The target is a tail fiber assembly protein from Yersiniaceae.

Target sequence: MYQRALAGDYGVVSVCPDDGNYYEWDCSGWVLARTHAELEQEADEYKKANLLTLAAEAIAPLQDAVDLAIATDSEKELITAWKKYRVLLMKIDIAQSPDIIWPVVPE

Starting antibody Fv, numbered sequentially along each chain: VH: QVQLVQSGAEVKKPGSSVKVSCKASGYTSTYLAINWVRQAPGQGLEWMGWIYPDEGITYYNPKFKGRVTITADKSTSTAYMELSSLRSEDTAVYYCARQGGYGALGYWGQGTTVTVSS VL: DIVMTQSPDSLAVSLGERATINCRSSQSLETSLGSNYLEWYQQKPGQPPKLLIYKASNRASGVPDRFSGSGSGTDFTLTISSLQAEDVAVYYCFHKRSFPETFGGGTKVEIK

Here is the predicted structure of the unmutated complex.
């Protein structure tokens, strides 16, 4: 949190901009180091990784039931839905951040 | 700027439940996760779980699975954490934290003290 | 579960001197793309934690450059190159490589 009291009138004291971008101090002022868009792309990379992990955890026991030929019809439908979800996640292009359309989570 | 404001302190009896709220203001993105982290007196930090509010997807630390429920109300920019079947060891400060642009926990609430005593 | 072990538990350092905090994970935090999902948080008494470092070595916005993170795989270090009075705090490492996400036990840094 920056106090405006430290940022006096023009040319006296600089306050780090609070516009969602990342700035570094270079001995004479705040310099833009990373844009808001670049920071959001990193957050979306992490979200993709989280959702892929979630899908893998959902699929694993269902796949075991299928492999052992004991899966119910509903389990077969569910594994298909989770596998489709995982494929859609894998196809997400993080360069599209922040305009990513996240696939709908299976029930 | 993003601010997370949590509900006030609570005193609870063993076996009851508590529901802590976390209201976001400022630049608020519902596609980023809200996390819950607790800290017992004199102890370290303990991750409880997260929610992605847009999708409604949650993940809970297995230590709390079955007792913790995390929800979000996008229309009010508020997340909730409910912990049931309270025990004395659940006495802690409970924090909400939202992912910042790095995917890391860049914004933290002020904390909510929950005291469980008979 | 990935276990995060911090050392030392506490550290006393003279003003202006270097403080070094170590964090070891029981499994690699490195992804196939070479990113290490390890974060460092600072917590002062009575305050919520504050993010210092993400992805092992990147400073969060507004964090002074005396703070640096290094390491990869299972061994990570937070360095404070010239300790200031305001750096007295407990420091936590935190991983997000897999679920559950876990914190280290914390390292208390004090002025000698």
């Amino acid at each position: 949190m920056y106090q405006r009291a430290l940022a006096g009138d023009y040319g006296v004291v600089s306050v780090c901009p609070d516009d969602g971008n990342y700035y570094e101090w270079d001995c004479s002022g705040w310099v833009l180091a990373r844009t808001h868009a670049e920071l959001e792309q990193e957050a979306d990379e992490y979200k993709k990784a989280n959702l892929l992990t979630l899908a893998a955890e959902a699929i694993a026991p269902l796949q075991d039931a299928v492999d052992l030929a004991i899966a119910t019809d509903s389990e077969k439908e569910l594994i298909t839905a989770w596998k489709k979800y995982r494929v859609l996640l894998m196809k997400i292009d993080i360069a599209q951040s922040p305009d990513i359309i996240w696939p709908v989570v299976p029930e | 700027q993003v601010q997370l404001v949590q509900s006030g302190a609570e005193v609870k009896k063993p076996g009851s439940s508590v529901k802590v709220s976390c209201k976001a203001s400022g630049y608020t993105s519902t596609y980023l996760a809200i996390n819950w982290v607790r800290q017992a007196p004199g102890q370290g930090l303990e991750w409880m779980g997260w929610i992605y509010p847009d999708e409604g997807i949650t993940y809970y630390n297995p230590k709390f699975k079955g007792r913790v429920t995390i929800t979000a109300d996008k229309s009010t920019s508020t997340a909730y954490m409910e912990l049931s079947s309270l025990r004395s060891e659940d006495t802690a400060v409970y924090y909400c934290a939202r992912q910042g642009g790095y995917g890391a926990l860049g914004y933290w609430g002020q904390g909510t003290t929950v005291t469980v005593s008979s | 579960d990935i276990v995060m072990t911090q050392s030392p538990d506490s550290l006393a350092v003279s003003l202006g001197e270097r403080a070094t905090i170590n964090c070891r994970s029981s499994q690699s935090l490195e992804t196939s793309l070479g990113s290490n999902y390890l974060e460092w948080y600072q917590q002062k008494p009575g305050q919520p934690p504050k993010l210092l470092i993400y992805k092992a070595s990147n400073r969060a916005s507004g964090v002074p450059d005396r703070f640096s993170g290094s390491g990869s795989g299972t061994d990570f270090t937070l360095t404070i190159s010239s300790l200031q009075a305001e750096d007295v705090a407990v420091y936590y490492c935190f991983h997000k490589r897999s679920f559950p996400e876990t914190f280290g036990g914390g390292t208390k840094v004090e002025i000698k």

All structures and effects on binding here are computed, not measured, and reflect how a structure prediction model judges the interface.

What happens when the starting design, our first reference, takes heavy-chain Y31F/Y102R and light-chain E101I? Predicted binding is reduced. Heavy-chain F31 packs against target E40 and A43 but lacks the tyrosine's hydrogen bonds to E40 and K47, and light-chain I101 loses the glutamate's bond to target Y46. In a shifted pose, heavy-chain R102 forms a salt bridge with target E24 but sits near the like-charged R34. The lost bonds and that repulsion may outweigh the gain.

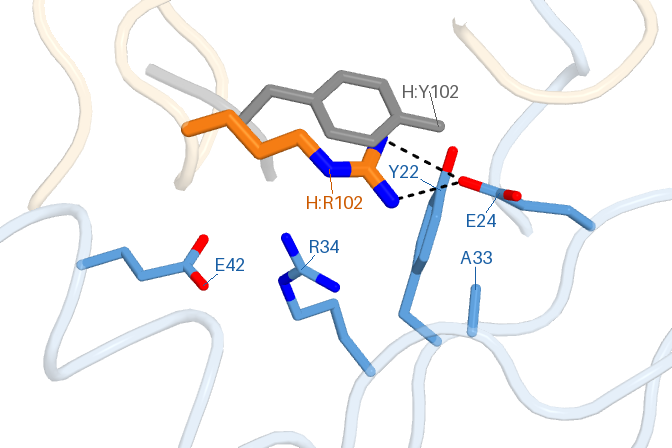
Heavy-chain Y102R near target E24 and R34, with the old binder laid onto the new pose, the old side chain gray, the new one orange and target residues blue. Each close-up shows one of several predicted models, with close polar atoms joined by dashes; some don't hold up in repeat predictions, and the text doesn't count them.

How does heavy-chain Y52Q/G101L with light-chain K55S fare? The predicted effect is strongly negative. The mutant cannot be placed reliably, so we know only what is at stake: heavy-chain Y52 lies against target K47 and bonds to N50, heavy-chain G101 makes a backbone hydrogen bond with target A43, and light-chain K55 pairs with target E45.

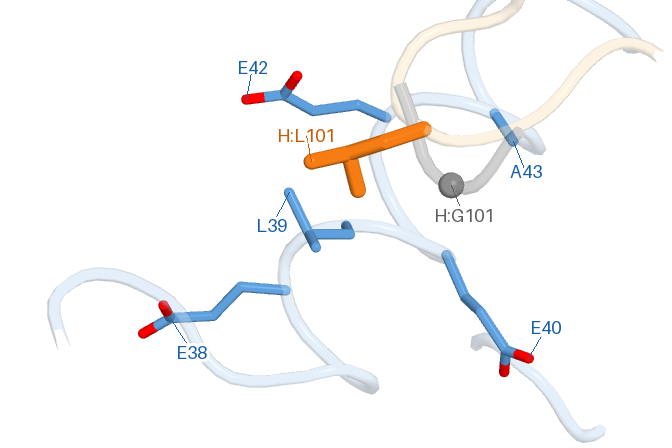
Heavy-chain G101L laid onto the earlier pose, near target L39, E42 and A43.

What about heavy-chain Y102H with light-chain Y54L/F99E? Predicted binding is greatly reduced, and no dependable pose emerges. Both tyrosines only graze the target, whereas light-chain F99 rests on target N50 and T53. A glutamate there would give up the ring and bring negative charge near target E57, one plausible cause.

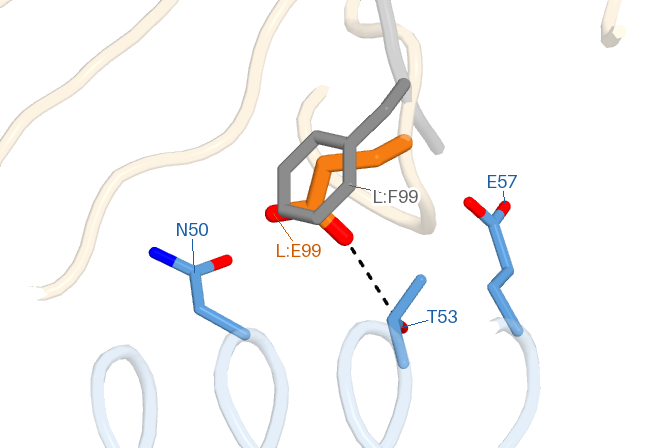
Light-chain F99E beside target N50, T53 and E57.

What does heavy-chain T28L/I57V/Y102F do? Predicted binding is improved, and this mutant becomes the reference. Heavy-chain V57 keeps the isoleucine's hydrophobic contacts with target L51 and V105, while position 28 still has no steady partner. Heavy-chain F102 settles against target E42, which the tyrosine only brushed, and the pose shifts to bring heavy-chain Y27 onto target H36. Losing the hydroxyl may let the ring sit closer, though no swap is tested alone.

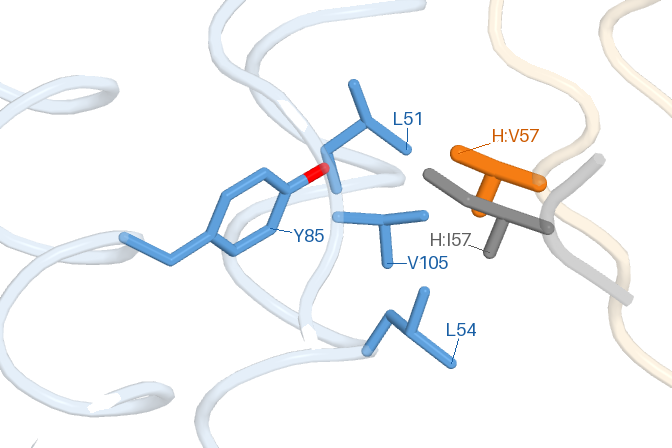
Heavy-chain I57V among target L51, L54 and V105.

How does heavy-chain G101P with light-chain Y37E/F99Y compare? The predicted effect is negative. Heavy-chain P101 gains packing against target Y22, and light-chain Y99 hydrogen-bonds to target N50. However, target Y46 loses both the ring of light-chain Y37 and its bond to light-chain E101 as the pose moves, which probably costs more.

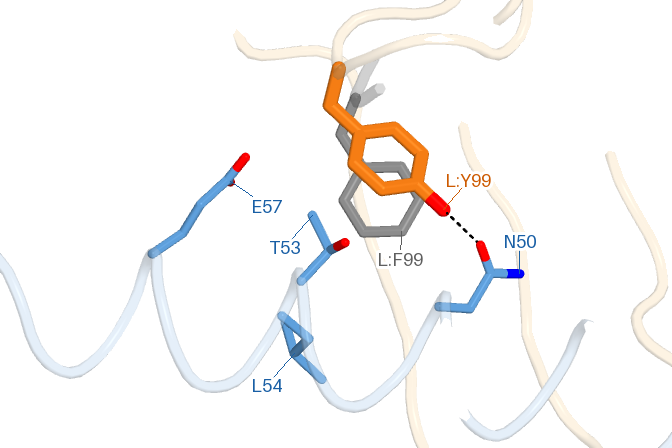
Light-chain F99Y next to target N50, T53 and E57.

What follows from heavy-chain Y59L/G101Y with light-chain K96S? The predicted effect is positive, so these swaps join the reference. Heavy-chain L59 still packs against target L54 and E57, without the tyrosine's hydrogen bond. Heavy-chain Y101 rests on target L39, which glycine hardly reached, and light-chain S96 stays against target Y46. The unchanged heavy-chain Y31 gains hydrogen bonds to target D44 and W102, perhaps offsetting packing lost elsewhere at target L51 and W102.

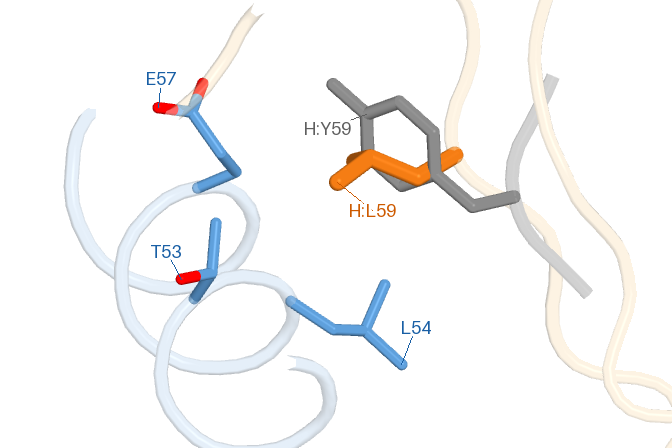
Heavy-chain Y59L beside target T53, L54 and E57.

Where does heavy-chain L28I/V57L/G103F lead? Predicted binding is sharply reduced, with no trustworthy pose. In the reference, heavy-chain V57 fits against target L54 and V105, while heavy-chain L28 and G103 only skim target E40 and Y46. A ring in place of that glycine could crowd the interface or distort its loop.

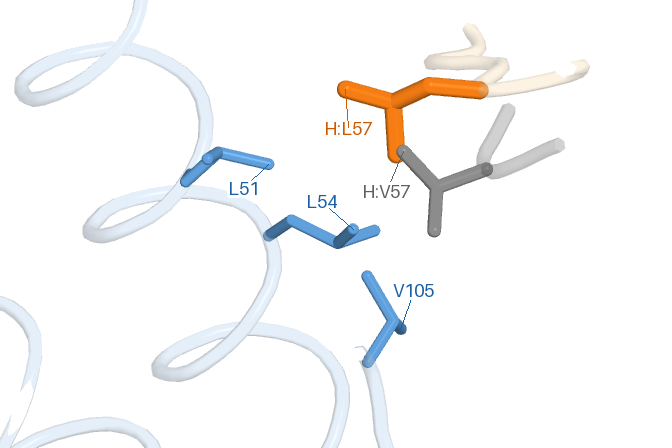
Heavy-chain V57L with target L51, L54 and V105.

What is the effect of light-chain T31G/N58D/F99L? Predicted binding is improved, making this the reference. The local contacts do not explain why. Light-chain position 31 has no steady partner before or after, light-chain D58 trades a hydrogen bond to target R34 for a place near the like-charged E42, and light-chain L99 keeps target E57 but loses T53.

The gain may come from a shift in pose toward the target's N-terminal stretch. Heavy-chain Y27 now packs against target L6, heavy-chain S29 meets target A5 and D9, and heavy-chain Y101 lies along target Y10, G11 and V12.

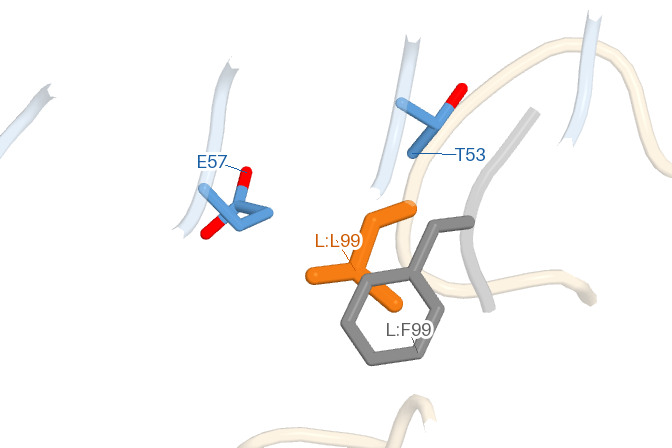
Light-chain F99L near target T53 and E57.

How does the design respond to heavy-chain Y27F/Y31W/G103A? The predicted effect is strongly negative. Heavy-chain Y31 hydrogen-bonds to target R4, D44 and W102, but the bulkier tryptophan, which has no hydroxyl, makes only a backbone bond with K47. Heavy-chain F27 loses target L6, and heavy-chain A103 remains marginal at target Y46. The pose moves, breaking bonds to target D9.

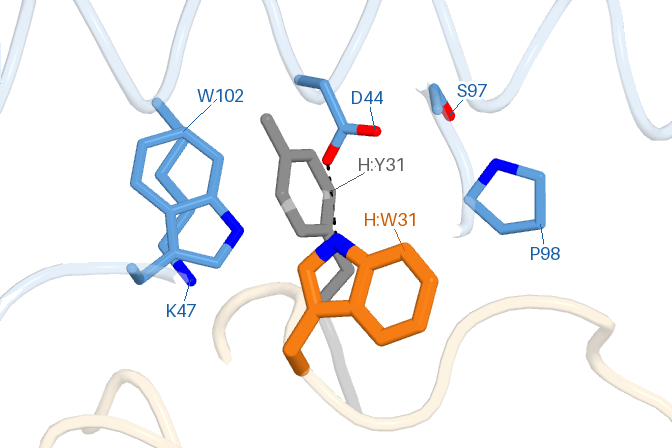
Heavy-chain Y31W near target D44, K47 and W102, with the old binder laid onto the new pose.

And heavy-chain G100N/Y101R with light-chain Y54W? Predicted binding is greatly reduced. Heavy-chain Y101 holds target Y10 to V12 through packing and backbone hydrogen bonds, whereas arginine merely brushes target H36, L39 and A43. Heavy-chain N100 finds no partner, and light-chain W54 packs against target R34 without the tyrosine's hydrogen bond. The shifted binder also releases target A5 and L6.

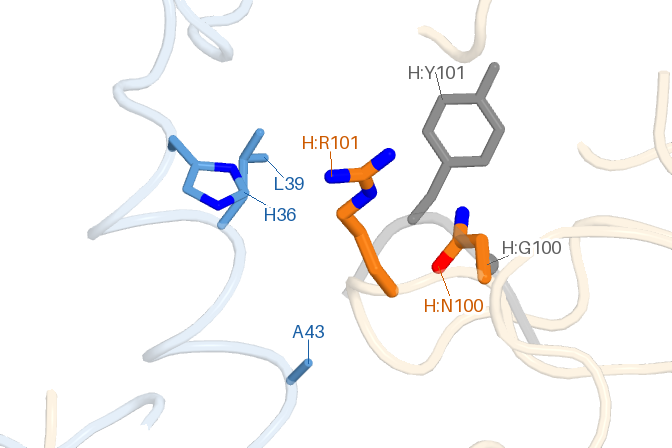
Heavy-chain G100N/Y101R near target H36, L39 and A43, with the old binder laid onto the new pose.

What comes of heavy-chain L28T/Y101L/G103D? The predicted effect is again strongly negative, and the pose is uncertain. Leucine lacks the ring and hydroxyl that heavy-chain Y101 presents to target Y10 to V12. Heavy-chain L28 and G103 have little contact to lose, though aspartate would add negative charge near an already acidic target helix.

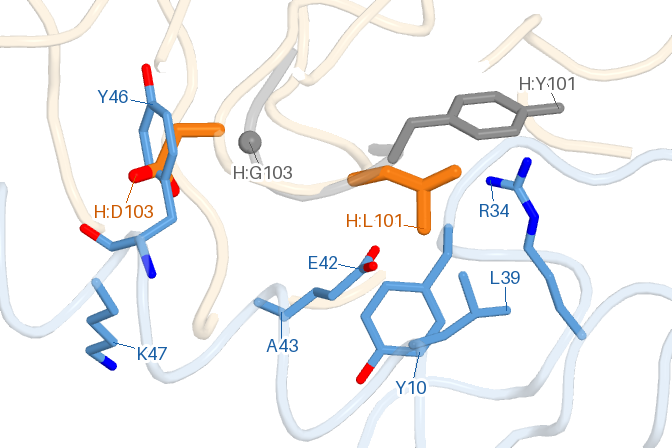
Heavy-chain Y101L/G103D laid onto the earlier pose, near target Y10, E42 and Y46.

How does heavy-chain S29R/L59M/G100E perform? Predicted binding is much reduced. The small heavy-chain S29 fits against target A5 and D9, while the long arginine only skims H36 and E40 in an altered pose. Heavy-chain M59 keeps target L54 and exchanges E57 for T53. Heavy-chain E100 gains a hydrogen bond to target Y22, apparently too little to replace the lost N-terminal contacts.

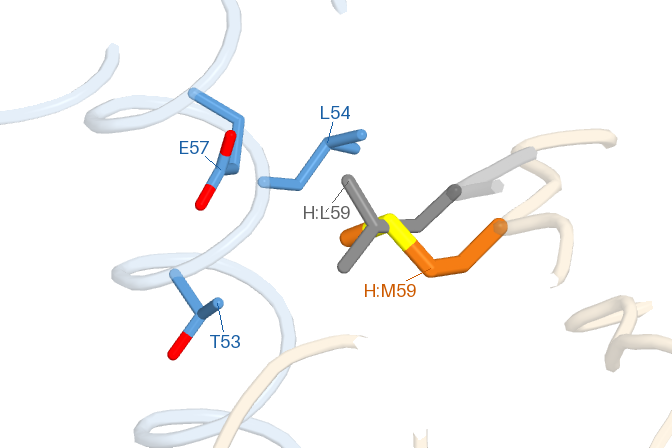
Heavy-chain L59M alongside target T53, L54 and E57.

What if heavy-chain L28T/L59Y restores two starting residues, alongside light-chain Y37R? The predicted effect is large and negative. Heavy-chain Y59 regains its hydrogen bond to target E57, and heavy-chain T28 has no steady contact. Light-chain R37 keeps target Y46 but loses A49, suggesting that a flat ring covers this patch better. The pose shifts, taking heavy-chain Y27 and S29 off their N-terminal partners.

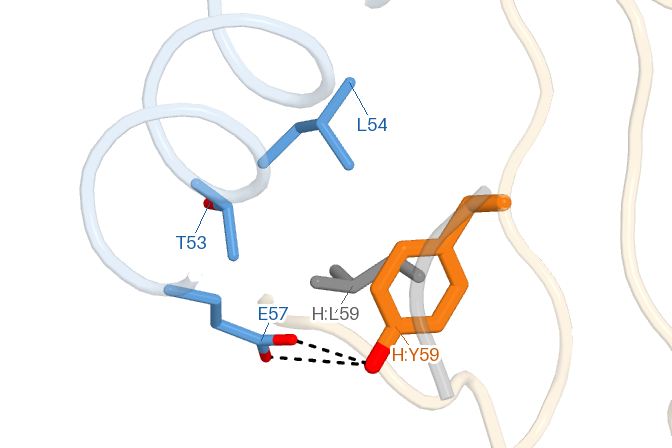
Heavy-chain L59Y facing target T53, L54 and E57.

What does heavy-chain Y27F/G103Y with light-chain Y54R bring? Predicted binding is sharply reduced. Heavy-chain Y103 adds packing against target Y46, and light-chain R54 forms a salt bridge with target E42. Yet that arginine also sits near the positive target R34, formerly a hydrogen-bond partner. Heavy-chain F27 loses target L6, and bonds to target D9 break as the binder moves.

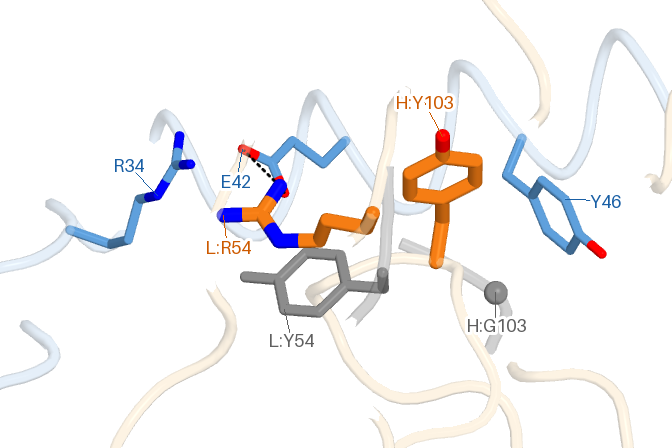
Light-chain Y54R and heavy-chain G103Y with target R34, E42 and Y46.

How about light-chain L33S/S35K/Y37R? The predicted effect is strongly negative. Light-chain K35 turns a hydrogen bond with target E45 into a salt bridge, but light-chain S33 loses the leucine's packing on that residue, and light-chain R37 again loses target A49. Heavy-chain contacts with target A5, L6 and D9 also go in the new pose. Matching the helix's charge seems insufficient when packing is sacrificed.

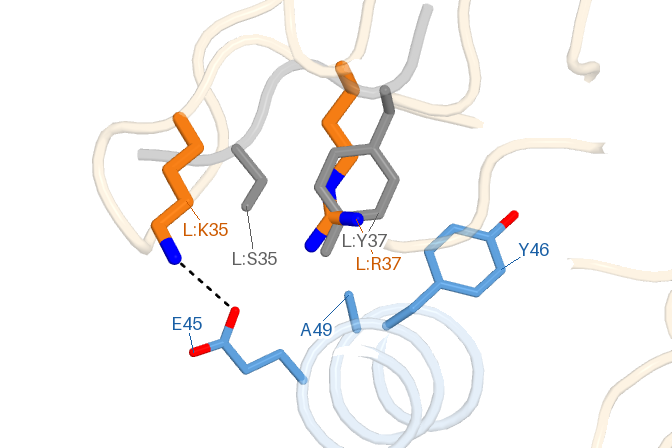
Light-chain S35K/Y37R beside target E45, Y46 and A49.

What happens with heavy-chain Y27F/F102L and light-chain L33I? Predicted binding is greatly reduced. Heavy-chain F102 lies across target E42, E45 and Y46, where leucine makes only glancing contacts, perhaps for want of a broad face. Light-chain I33 preserves packing on target E45. As the pose changes, heavy-chain F27 meets target Y2 instead of L6, and heavy-chain S29 loses target A5 and D9.

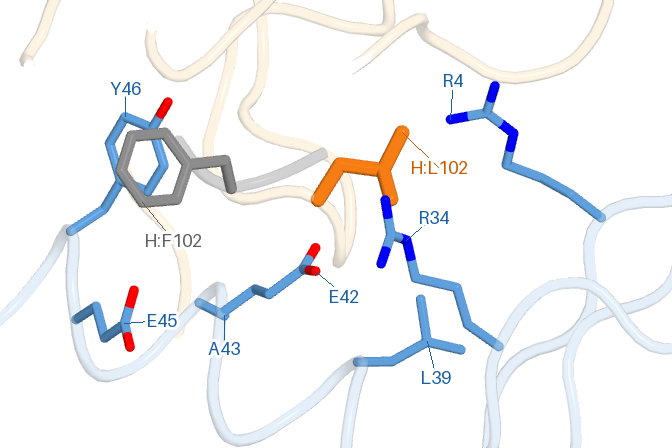
Heavy-chain F102L among target L39, E42, E45 and Y46.

Where does heavy-chain S29F/L32N/Y107F leave the design? Predicted binding is far lower, and the mutant has no reliable placement. All three original residues meet the N-terminal stretch: heavy-chain S29 at target A5 and D9, heavy-chain L32 at target Y10, and heavy-chain Y107 through packing and a hydrogen bond to the backbone of target G8. Added bulk, lost hydrophobic packing or the missing hydroxyl could each contribute.

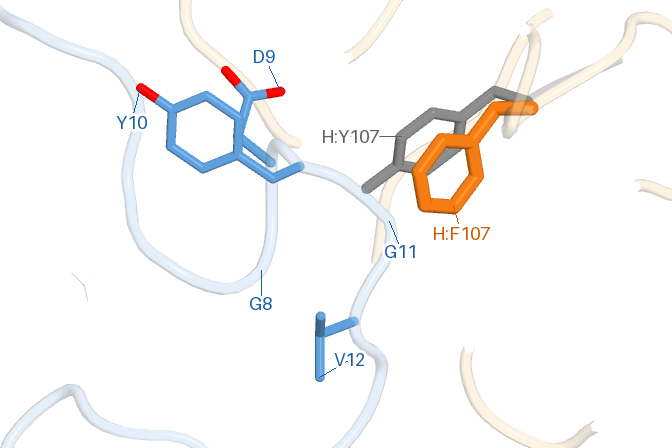
Heavy-chain Y107F laid onto the earlier pose, near target G8, D9 and G11.

What results from heavy-chain Y52F/G100Y/Y101F? The predicted effect is strongly negative, with a pose too uncertain to read. Removing the hydroxyls would likely cost heavy-chain Y52 its bond to target N50 and heavy-chain Y101 its bond to the backbone of target G11. A tyrosine replacing heavy-chain G100 might also crowd target Y10.

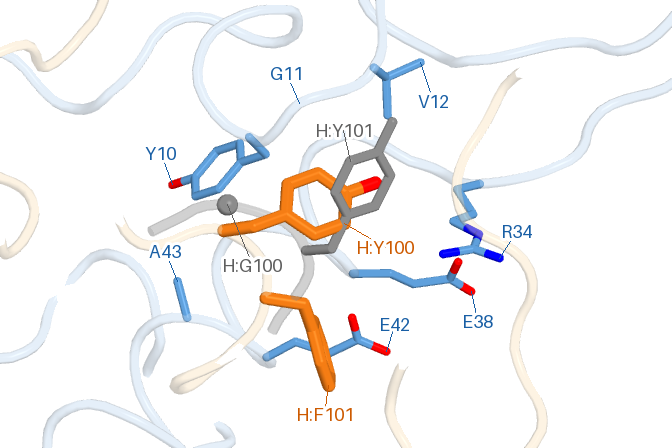
Heavy-chain G100Y/Y101F laid onto the earlier pose, near target Y10, G11 and V12.

The best design overall combines heavy-chain T28L/I57V/Y59L/G101Y/Y102F with light-chain T31G/N58D/K96S/F99L. Its predicted binding is greatly improved over the start, and its interface is modelled with confidence.

Final sequence: VH: QVQLVQSGAEVKKPGSSVKVSCKASGYLSTYLAINWVRQAPGQGLEWMGWIYPDEGVTLYNPKFKGRVTITADKSTSTAYMELSSLRSEDTAVYYCARQGYFGALGYWGQGTTVTVSS VL: DIVMTQSPDSLAVSLGERATINCRSSQSLEGSLGSNYLEWYQQKPGQPPKLLIYKASDRASGVPDRFSGSGSGTDFTLTISSLQAEDVAVYYCFHSRSLPETFGGGTKVEIK

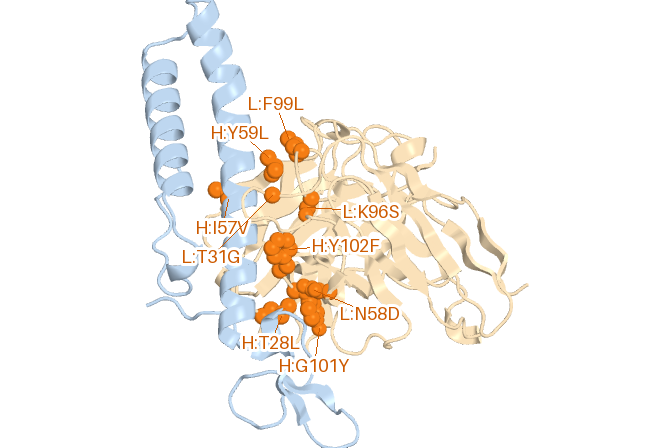
The whole final complex, with the target pale blue, the binder pale orange and side chains that differ from the start as orange spheres.

The predictions favor a binder that holds both the target's N-terminal stretch and its helix from E42 to E57. On the first, they favor tyrosines at heavy-chain 27, 31, 101 and 107, the last three combining packing with hydrogen bonds. These are supported by a small heavy-chain S29, a hydrophobic heavy-chain L32 and a salt bridge from heavy-chain R98 to target D9.

Along the helix, they favor rings at heavy-chain 102 and light-chain 37 around target Y46, heavy-chain Y52 bonding to target N50, and an acidic heavy-chain E55 opposite target K47. Aliphatic side chains at heavy-chain 57 and 59 cover target L54, while light-chain Y54 offers a neutral hydrogen-bond partner to target R34.

Because the swaps come in groups, these preferences are inferences. With that caution, the predictions favor keeping glycine at heavy-chain 100 and 103, and they argue against stripping hydroxyls from the anchoring tyrosines, replacing interface rings with charged side chains, or gaining a salt bridge at the expense of the N-terminal contacts.